The binder covers a patch of helices and adjoining loops, with mixed hydrophobic, polar and charged side chains, on a Dickeya protein containing a lysozyme inhibitor LprI-like N-terminal domain.

Target sequence: MKKKVSLLLLLFPLTGMTAAIDKNHSDIYQQYYAKMVGNVCNNLTNKDSEMGIYQCATLMKKDADAKLTARINEINQELSQLSDDDDKEFIKSFKEDQLQWERYRNKRCKLRVANLEQDSPQYISETFLCQAVESYRRIEVLIDEPDRP

Starting binder, a 68-residue minibinder: MASDASLLNAMTFRVRGVLQANDIELTDEEEEDWLEFLKEVFDAEKDDPDFDVVDVVFETIDYIERKQ

Structure prediction before any mutation:
Amino acid sequence: MKKKVSLLLLLFPLTGMTAAIDKNHSDIYQQYYAKMVGNVCNNLTNKDSEMGIYQCATLMKKDADAKLTARINEINQELSQLSDDDDKEFIKSFKEDQLQWERYRNKRCKLRVANLEQDSPQYISETFLCQAVESYRRIEVLIDEPDRP
Amino acid sequence: MASDASLLNAMTFRVRGVLQANDIELTDEEEEDWLEFLKEVFDAEKDDPDFDVVDVVFETIDYIERKQ
């Protein structure tokens, strides 16, 4: 599909995110939350409340996963037009790469919440936020990849 | 160590939050159905050394979406 360039270009010029993030007050996950709260979560009431932050993290995870799935489907559709044995090996390698990335994301996000109690309000919301951010970052990687011969 | 009841309440609260965030209204029968599903999944997985409440919440959300 012909949308890859517009997604990446639109995100860069329109974010308004400064490159200089105050290291004492935010991290990459907070940067993505700040960027998406007025976009993905624009219909939520009480966005600044604990419930609103949880609901927004959940919407971000759904949005990021849907967009990642859509990008992977675009790649798979392009790859399905290939027919020789080298192309079939490339398709298999891409699927394996995506499976390994998913395992990386799961382990990374479990590490981020390792010190939280599983019944705490933050455990699930911080996990969803982490998973959403990692999926958004994966989409950025996949905009120009995999390269096809 | 969190009790089973505390974990079930946390997971149930999160699933309800997702439904609310997506403006999904369920009948009483549909709500009882996903609550039972959540409990069954929890009971099946809670003794797994890799158990994580996030997996139960996500499986329950997926279950609800497939029934819609």
């Amino acid at each position: 599909m012909k949308k890859k360039v517009s997604l990446l270009l639109l995100l860069f010029p329109l974010t308004g995110m400064t490159a200089a993030i105050d290291k004492n007050h935010s991290d990459i996950y907070q940067q993505y939350y700040a960027k998406m709260v007025g976009n993905v979560c624009n219909n939520l009431t009480n966005k600044d409340s604990e419930m609103g932050i949880y609901q927004c993290a959940t919407l971000m995870k759904k949005d990021a996963d849907a967009k990642l799935t859509a990008r992977i489907n675009e790649i798979n559709q392009e790859l399905s037009q290939l027919s020789d044995d080298d192309d079939k090996e490339f398709i298999k390698s891409f699927k394996e790469d995506q499976l390994q990335w998913e395992r990386y994301r799961n382990k990374r996000c479990k590490l981020r919440v390792a010190n939280l109690e599983q019944d705490s309000p933050q455990y699930i919301s911080e996990t969803f936020l982490c998973q959403a951010v990692e999926s958004y970052r994966r989409i950025e990687v996949l905009i120009d990849e995999p390269d096809r011969p | 160590m969190a009790s089973d009841a505390s974990l079930l309440n946390a997971m149930t609260f999160r699933v309800r939050g997702v439904l609310q965030a997506n403006d999904i209204e369920l009948t009483d029968e549909e709500e009882e159905d996903w609550l039972e599903f959540l409990k069954e999944v929890f009971d099946a997985e809670k003794d797994d050394p890799d158990f994580d409440v996030v997996d139960v919440v996500f499986e329950t959300i997926d279950y609800i979406e497939r029934k819609q």

The structures, and every judgment of whether binding improves, declines or holds, are computed rather than measured. Each step mutates the baseline, the best binder so far. Residues are the binder's unless marked as the target's.

Q: How does the starting binder fare with p.Ala10Ile+p.Phe58Tyr?

A: It ranks worse. Ala10 in helix 1 rests against target Asp119, and Phe58 in helix 3 against target Lys61. The variant has no reliable modelled placement, so its contacts cannot tell us whether the added bulk or the hydroxyl is responsible.

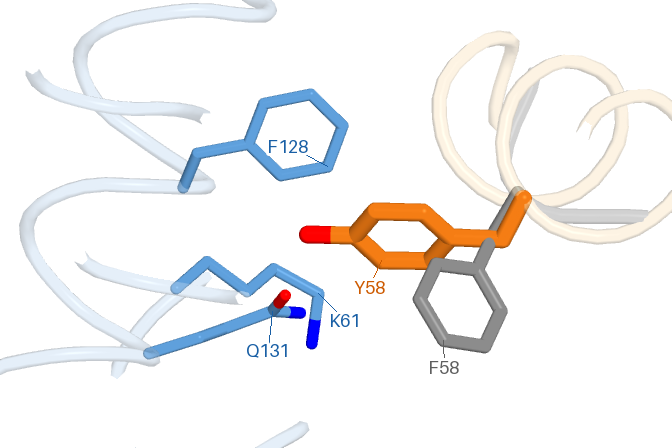
p.Phe58Tyr overlaid on the baseline pose near target Lys61 and Phe128, with the old side chain gray, the new one orange and target residues blue. The close-ups each come from a single predicted structure, whose polar contacts are dashed; the text goes by what most predictions agree on, which may be fewer bonds.

Q: What comes of p.Gln20Ser+p.Val54Phe+p.Phe58Gln?

A: The variant scores below the baseline, and its position is uncertain. Gln20 only grazes the target, but Val54 in helix 3 nestles among target Tyr123, Ile124, Thr127 and Phe128. Phenylalanine may crowd that spot, while Gln58 gives up an aromatic surface.

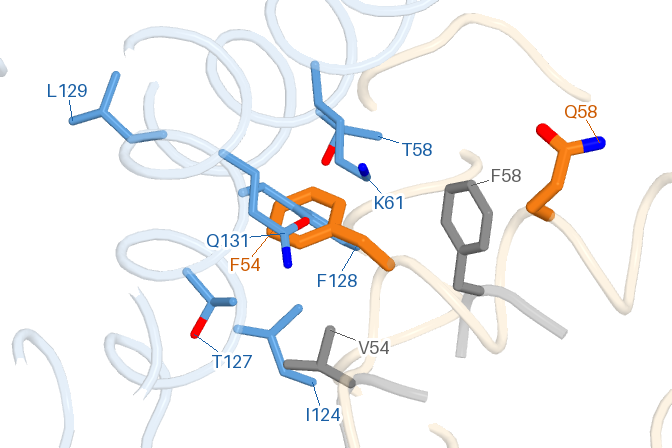
p.Val54Phe+p.Phe58Gln overlaid on the baseline pose near target Lys61, Ile124 and Phe128.

Q: What is the effect of p.Ala2Lys+p.Ala10Tyr+p.Arg14Asp?

A: This is a poorer predicted binder, with no dependable pose. Both alanines sit against target Asp119, while Arg14 in helix 1 stretches along target Tyr54, Pro121 and Ile124. A short, charged aspartate is probably ill suited to that hydrophobic surface.

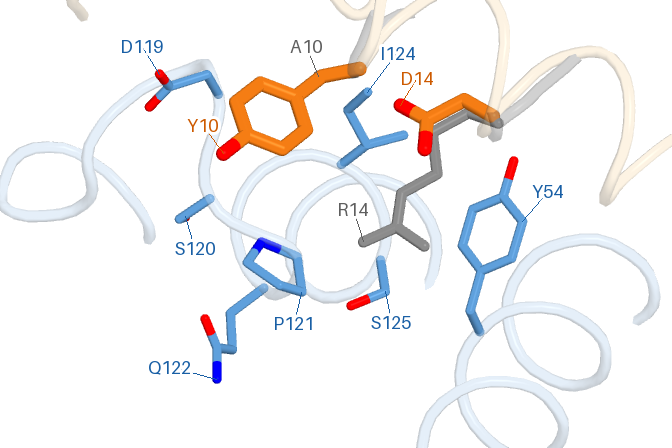
p.Ala10Tyr+p.Arg14Asp overlaid on the baseline pose near target Tyr54, Asp119 and Pro121.

Q: How does p.Ala10Gly+p.Ala21Glu compare?

A: It comes out behind in the prediction and cannot be placed reliably. Glycine removes the methyl group touching target Asp119 and tends to loosen helices. Glutamate adds charge where Ala21 meets target Gln55 and Leu59. Either could be costly.

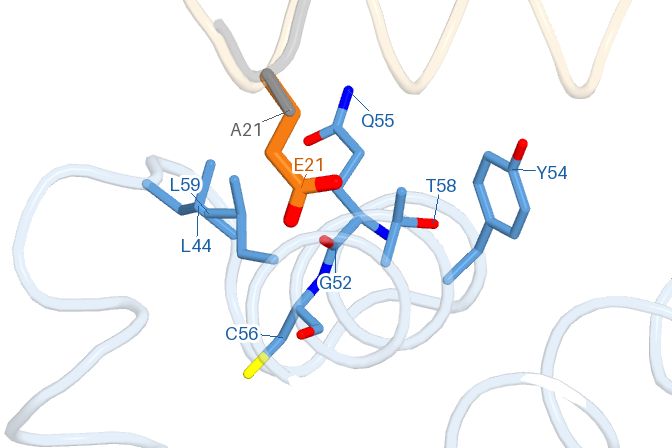
p.Ala21Glu overlaid on the baseline pose near target Gln55 and Leu59.

Q: What happens with p.Phe13Met+p.Lys39Tyr+p.Val54Ala?

A: The design ranks worse. The mutations remove the ring lying against target Met51, alter a helix 2 residue with no lasting target contact, and shrink the side chain beside target Ile124 and Phe128. Without a trustworthy pose, the cause stays open.

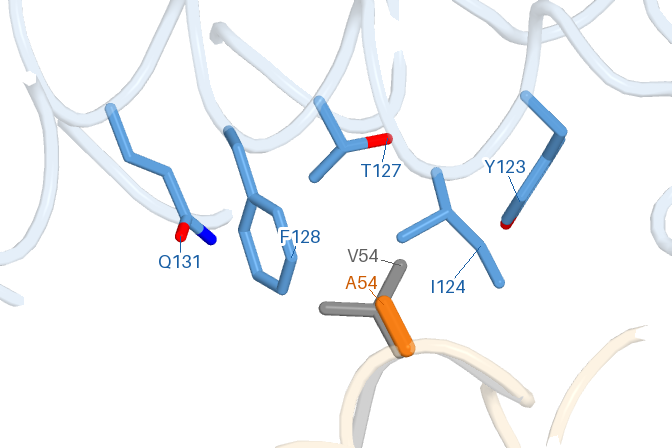
p.Val54Ala overlaid on the baseline pose near target Ile124, Thr127 and Phe128.

Q: Where does p.Ala2Pro+p.Ala10Val stand?

A: It scores far above the baseline and replaces it. Both positions still touch target Asp119. Elsewhere, salt bridges form from Arg14 to target Glu50 and Asp52 to target Lys110, and Phe51's backbone bonds to target Gln118, although Glu65 loses its bridge to target Lys62. Proline may stiffen the N-terminal loop and valine may fit more snugly, but their contributions cannot be separated.

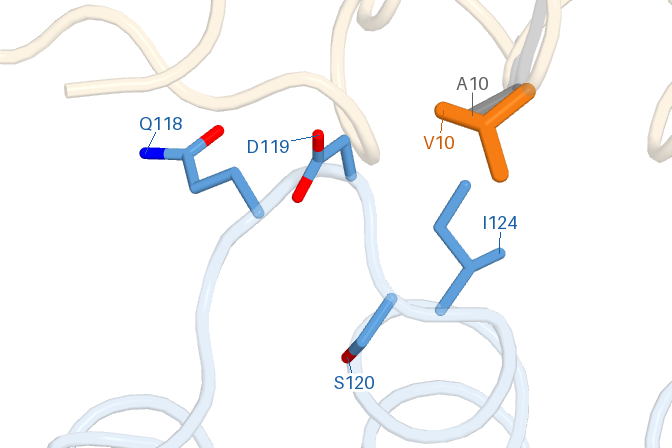
p.Ala10Val beside target Gln118, Asp119, Ser120 and Ile124.

Q: With Pro2 and Val10 in place, what does p.Val18Trp+p.Asp52Thr do?

A: It ranks far worse, and no convincing pose emerges. Val18 in helix 1 lies against target Tyr54 and Thr58, where tryptophan may be too large. Loop residue Asp52 pairs with target Lys110 and hydrogen-bonds to target Tyr123; neutral threonine cannot keep the salt bridge.

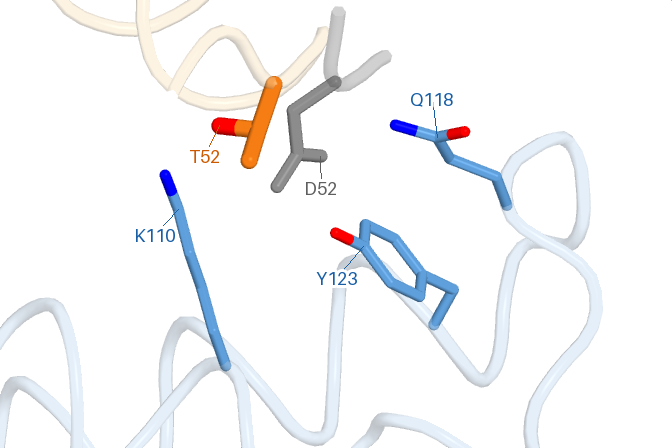
p.Asp52Thr near target Lys110, Gln118 and Tyr123.

Q: How does p.Met1Lys+p.Arg14Ala+p.Asn22Ala turn out?

A: The result is a much poorer predicted binder. Position 1 has no stable target contact either way. Ala14 still touches target Tyr54 and Ile124 but loses arginine's links to target Glu50 and Pro121, and Ala22 loses a hydrogen bond to target Lys62. Shortening these side chains plausibly leaves too little grip.

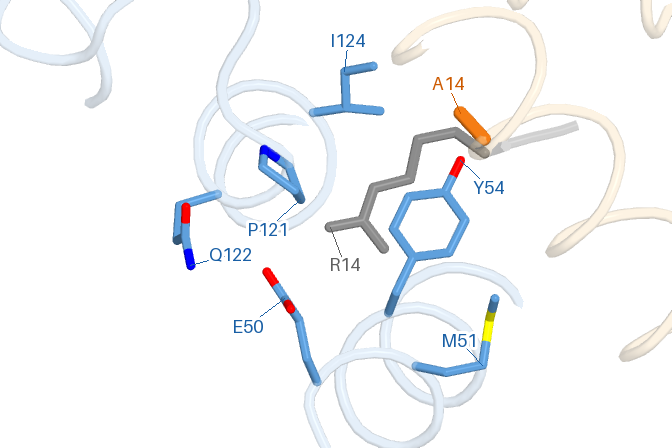
p.Arg14Ala near target Glu50, Tyr54, Pro121 and Ile124.

Q: What follows from p.Phe13Thr+p.Gly17Ala, both in helix 1?

A: The variant falls far behind in the prediction. Ala17 gains contact with target Met51 and Tyr54, but Thr13 hardly reaches the methionine that phenylalanine covered. Gln20 and Asn22 also lose hydrogen bonds to the target. The extra methyl may displace the helix, or the ring may be missed.

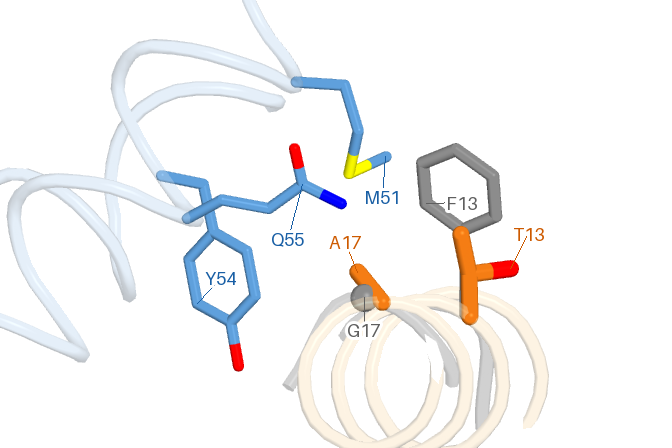
p.Phe13Thr+p.Gly17Ala beside target Met51, Tyr54 and Gln55.

Q: How does p.Arg14Tyr+p.Val54Ala compare with the baseline?

A: It ranks better and becomes the baseline. Tyr14 gives up the salt bridge to target Glu50, but hydrogen-bonds to target Tyr54's backbone and extends its contacts to target Ser125 and Phe128. Ala54 leaves target Tyr123 and Ile124, touching target Thr127 and Phe128. The pose shifts, bringing Val10 and Phe13 against target Pro121. A ring seems to suit this largely hydrophobic patch, and alanine may let the binder settle. Ala54 also appeared in an earlier losing step, so context matters.

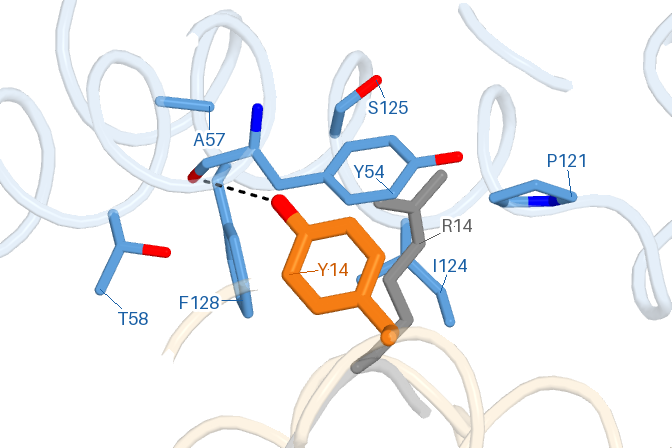
p.Arg14Tyr among target Tyr54, Pro121, Ile124, Ser125 and Phe128.

Q: What does p.Ala54Leu+p.Asp55Glu do in helix 3?

A: It scores far below the baseline. Leu54 adds contact with target Tyr123 and Ile124, yet Val10 loses touch with that isoleucine, and Glu55 drops aspartate's faint contact with target Gln131. Leucine may prop the surfaces apart, consistent with the earlier Phe54 variant.

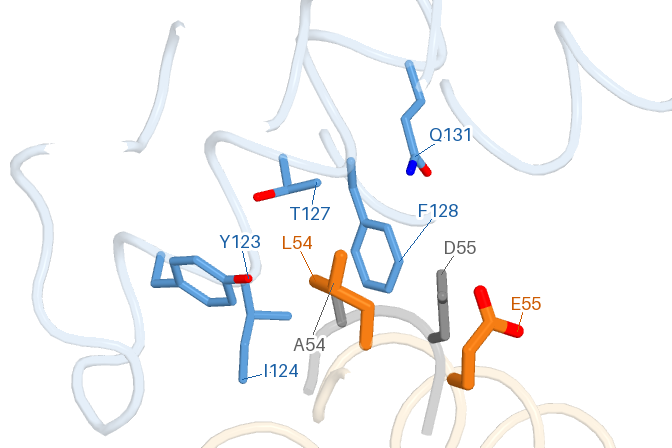
p.Ala54Leu+p.Asp55Glu near target Ile124, Phe128 and Gln131.

Q: What is the outcome of p.Tyr14Met+p.Val18Glu?

A: Predicted binding is much poorer, with no reliable placement. Methionine lacks both the broad ring and the hydroxyl of Tyr14, and glutamate puts a charge where Val18 touches target Tyr54. Both could weaken the hydrophobic center of the interface.

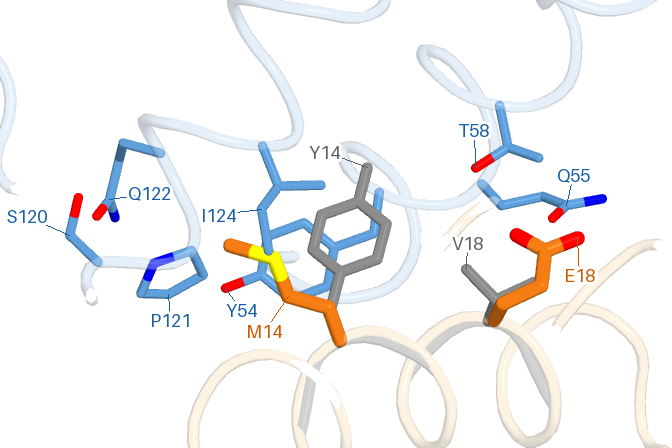
p.Tyr14Met+p.Val18Glu overlaid on the baseline pose near target Tyr54, Thr58 and Ile124.

Q: How does the binder respond to p.Val18Tyr+p.Asp52Glu+p.Phe58Trp?

A: It comes out ahead in the prediction, and all three mutations join the baseline. Tyr18 trades target Tyr54 for target Gln55, Thr58 and Lys62. The longer Glu52 keeps the hydrogen bond to target Tyr123 and reaches target Lys110, a salt bridge that Asp52 no longer makes in the shifted pose. Trp58 offers a wider ring to the same partners, target Lys61, Lys62 and Phe128. Ala21 also gains a backbone hydrogen bond with target Thr45. Any of these could contribute.

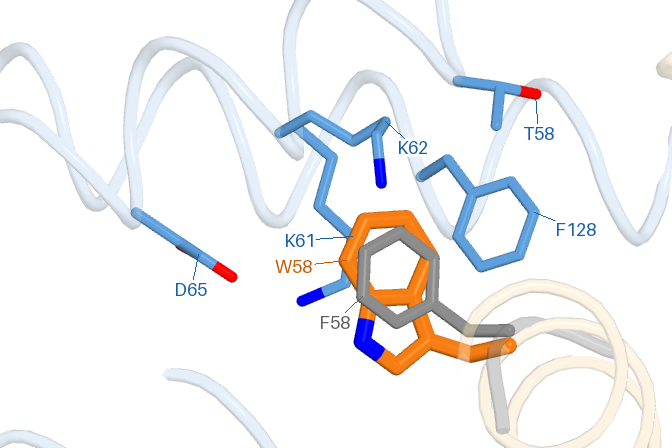
p.Phe58Trp beside target Lys61, Lys62 and Phe128.

Q: What does p.Tyr14Phe+p.Ile61Phe change?

A: The ranking is about level, and the baseline stays. Phe14 keeps the ring contacts but loses the hydroxyl's bonds to target Thr58 and the backbone of target Tyr54. In helix 3, Phe61 rests on target Thr58 and Phe128, where isoleucine only brushed the threonine. The hydroxyl may be dispensable, or the new ring may offset its loss.

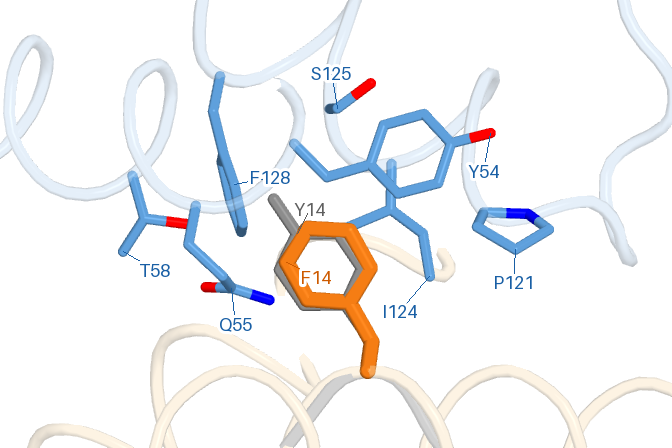
p.Tyr14Phe among target Tyr54, Thr58, Ile124 and Phe128.

Q: How does p.Gly17Pro+p.Asp50Glu fare?

A: It ranks worse. Loop position 50 barely reaches target Lys110 in either form. Pro17 presses against target Met51, Tyr54 and Gln55, which glycine at most grazed, but Val10 and Phe13 come away from target Pro121. Proline may distort helix 1 or, as Ala17 may have done, nudge it aside.

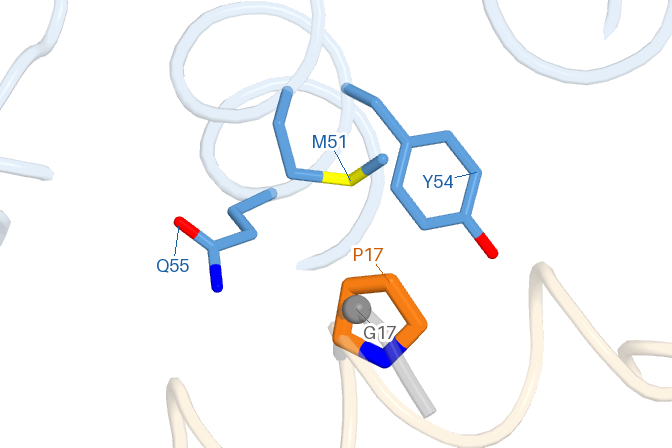
p.Gly17Pro beside target Met51, Tyr54 and Gln55.

Q: Where does p.Phe13Leu+p.Phe51Tyr+p.Val57Leu land?

A: It lands far below the baseline. Leu13 loses target Pro121 and scarcely meets target Met51. In the loop, Tyr51 loses a backbone hydrogen bond to target Lys110, and Glu52's salt bridge goes too. Leu57 keeps valine's partners, target Ile124 and Phe128, so the other two mutations are likelier causes.

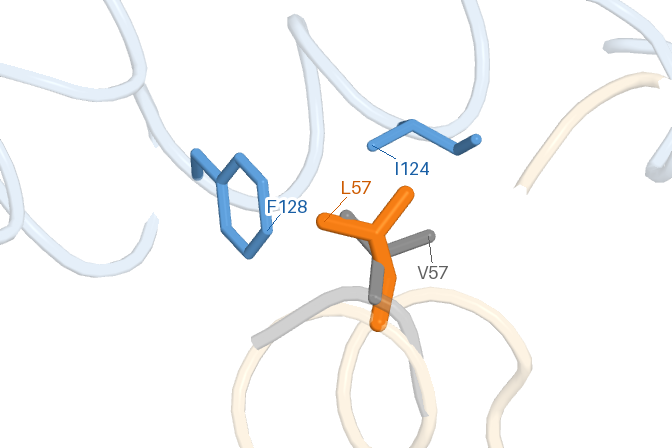
p.Val57Leu against target Ile124 and Phe128.

Q: What results from p.Phe13Trp+p.Tyr14Leu+p.Glu65Gln?

A: This is a far poorer predicted binder whose pose is unresolved. Tryptophan may crowd target Met51 and Pro121, leucine removes the central ring at position 14, and glutamine cannot keep Glu65's salt bridge from helix 3 to target Lys62.

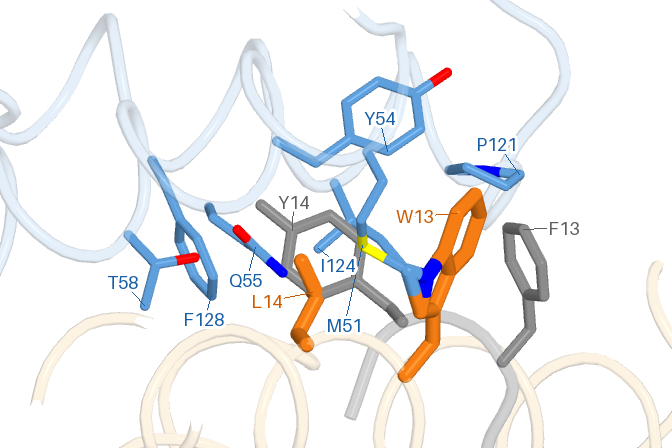
p.Phe13Trp+p.Tyr14Leu overlaid on the baseline pose near target Met51, Tyr54 and Pro121.

The best design carries p.Ala2Pro+p.Ala10Val+p.Arg14Tyr+p.Val18Tyr+p.Asp52Glu+p.Val54Ala+p.Phe58Trp. It ranks far better than the start, and its interface is predicted with confidence.

Final binder: MPSDASLLNVMTFYVRGYLQANDIELTDEEEEDWLEFLKEVFDAEKDDPDFEVADVVWETIDYIERKQ

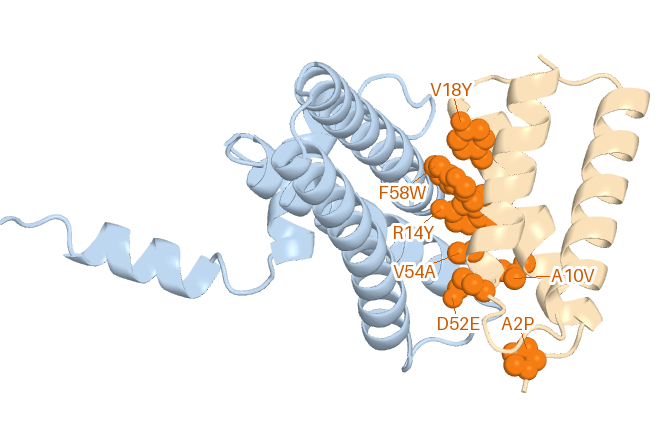
The final complex, with the target pale blue, the binder pale orange and side chains that differ from the start as orange spheres.

Since every step combines mutations, the preferences at single positions are inferences. The predictions favor an aromatic ring at binder position 14, spanning target Tyr54, Pro121, Ile124 and Phe128. Around it they favor Phe13 against target Met51, Tyr18 and Trp58 beside target Lys62, and compact Pro2 and Val10 at the target's Asp119 loop. Small side chains suit the close approaches: glycine at 17, and alanine at 54 with Val57 nearby against target Phe128. At the edges, acidic Glu52 and Glu65 pair with target Lys110 and Lys62.

The predictions argue against bulk at 54, any replacement tried for Phe13 or Gly17, small or aliphatic side chains at 14, acids at 14 or 18, and removing the negative charge at 52 or 65.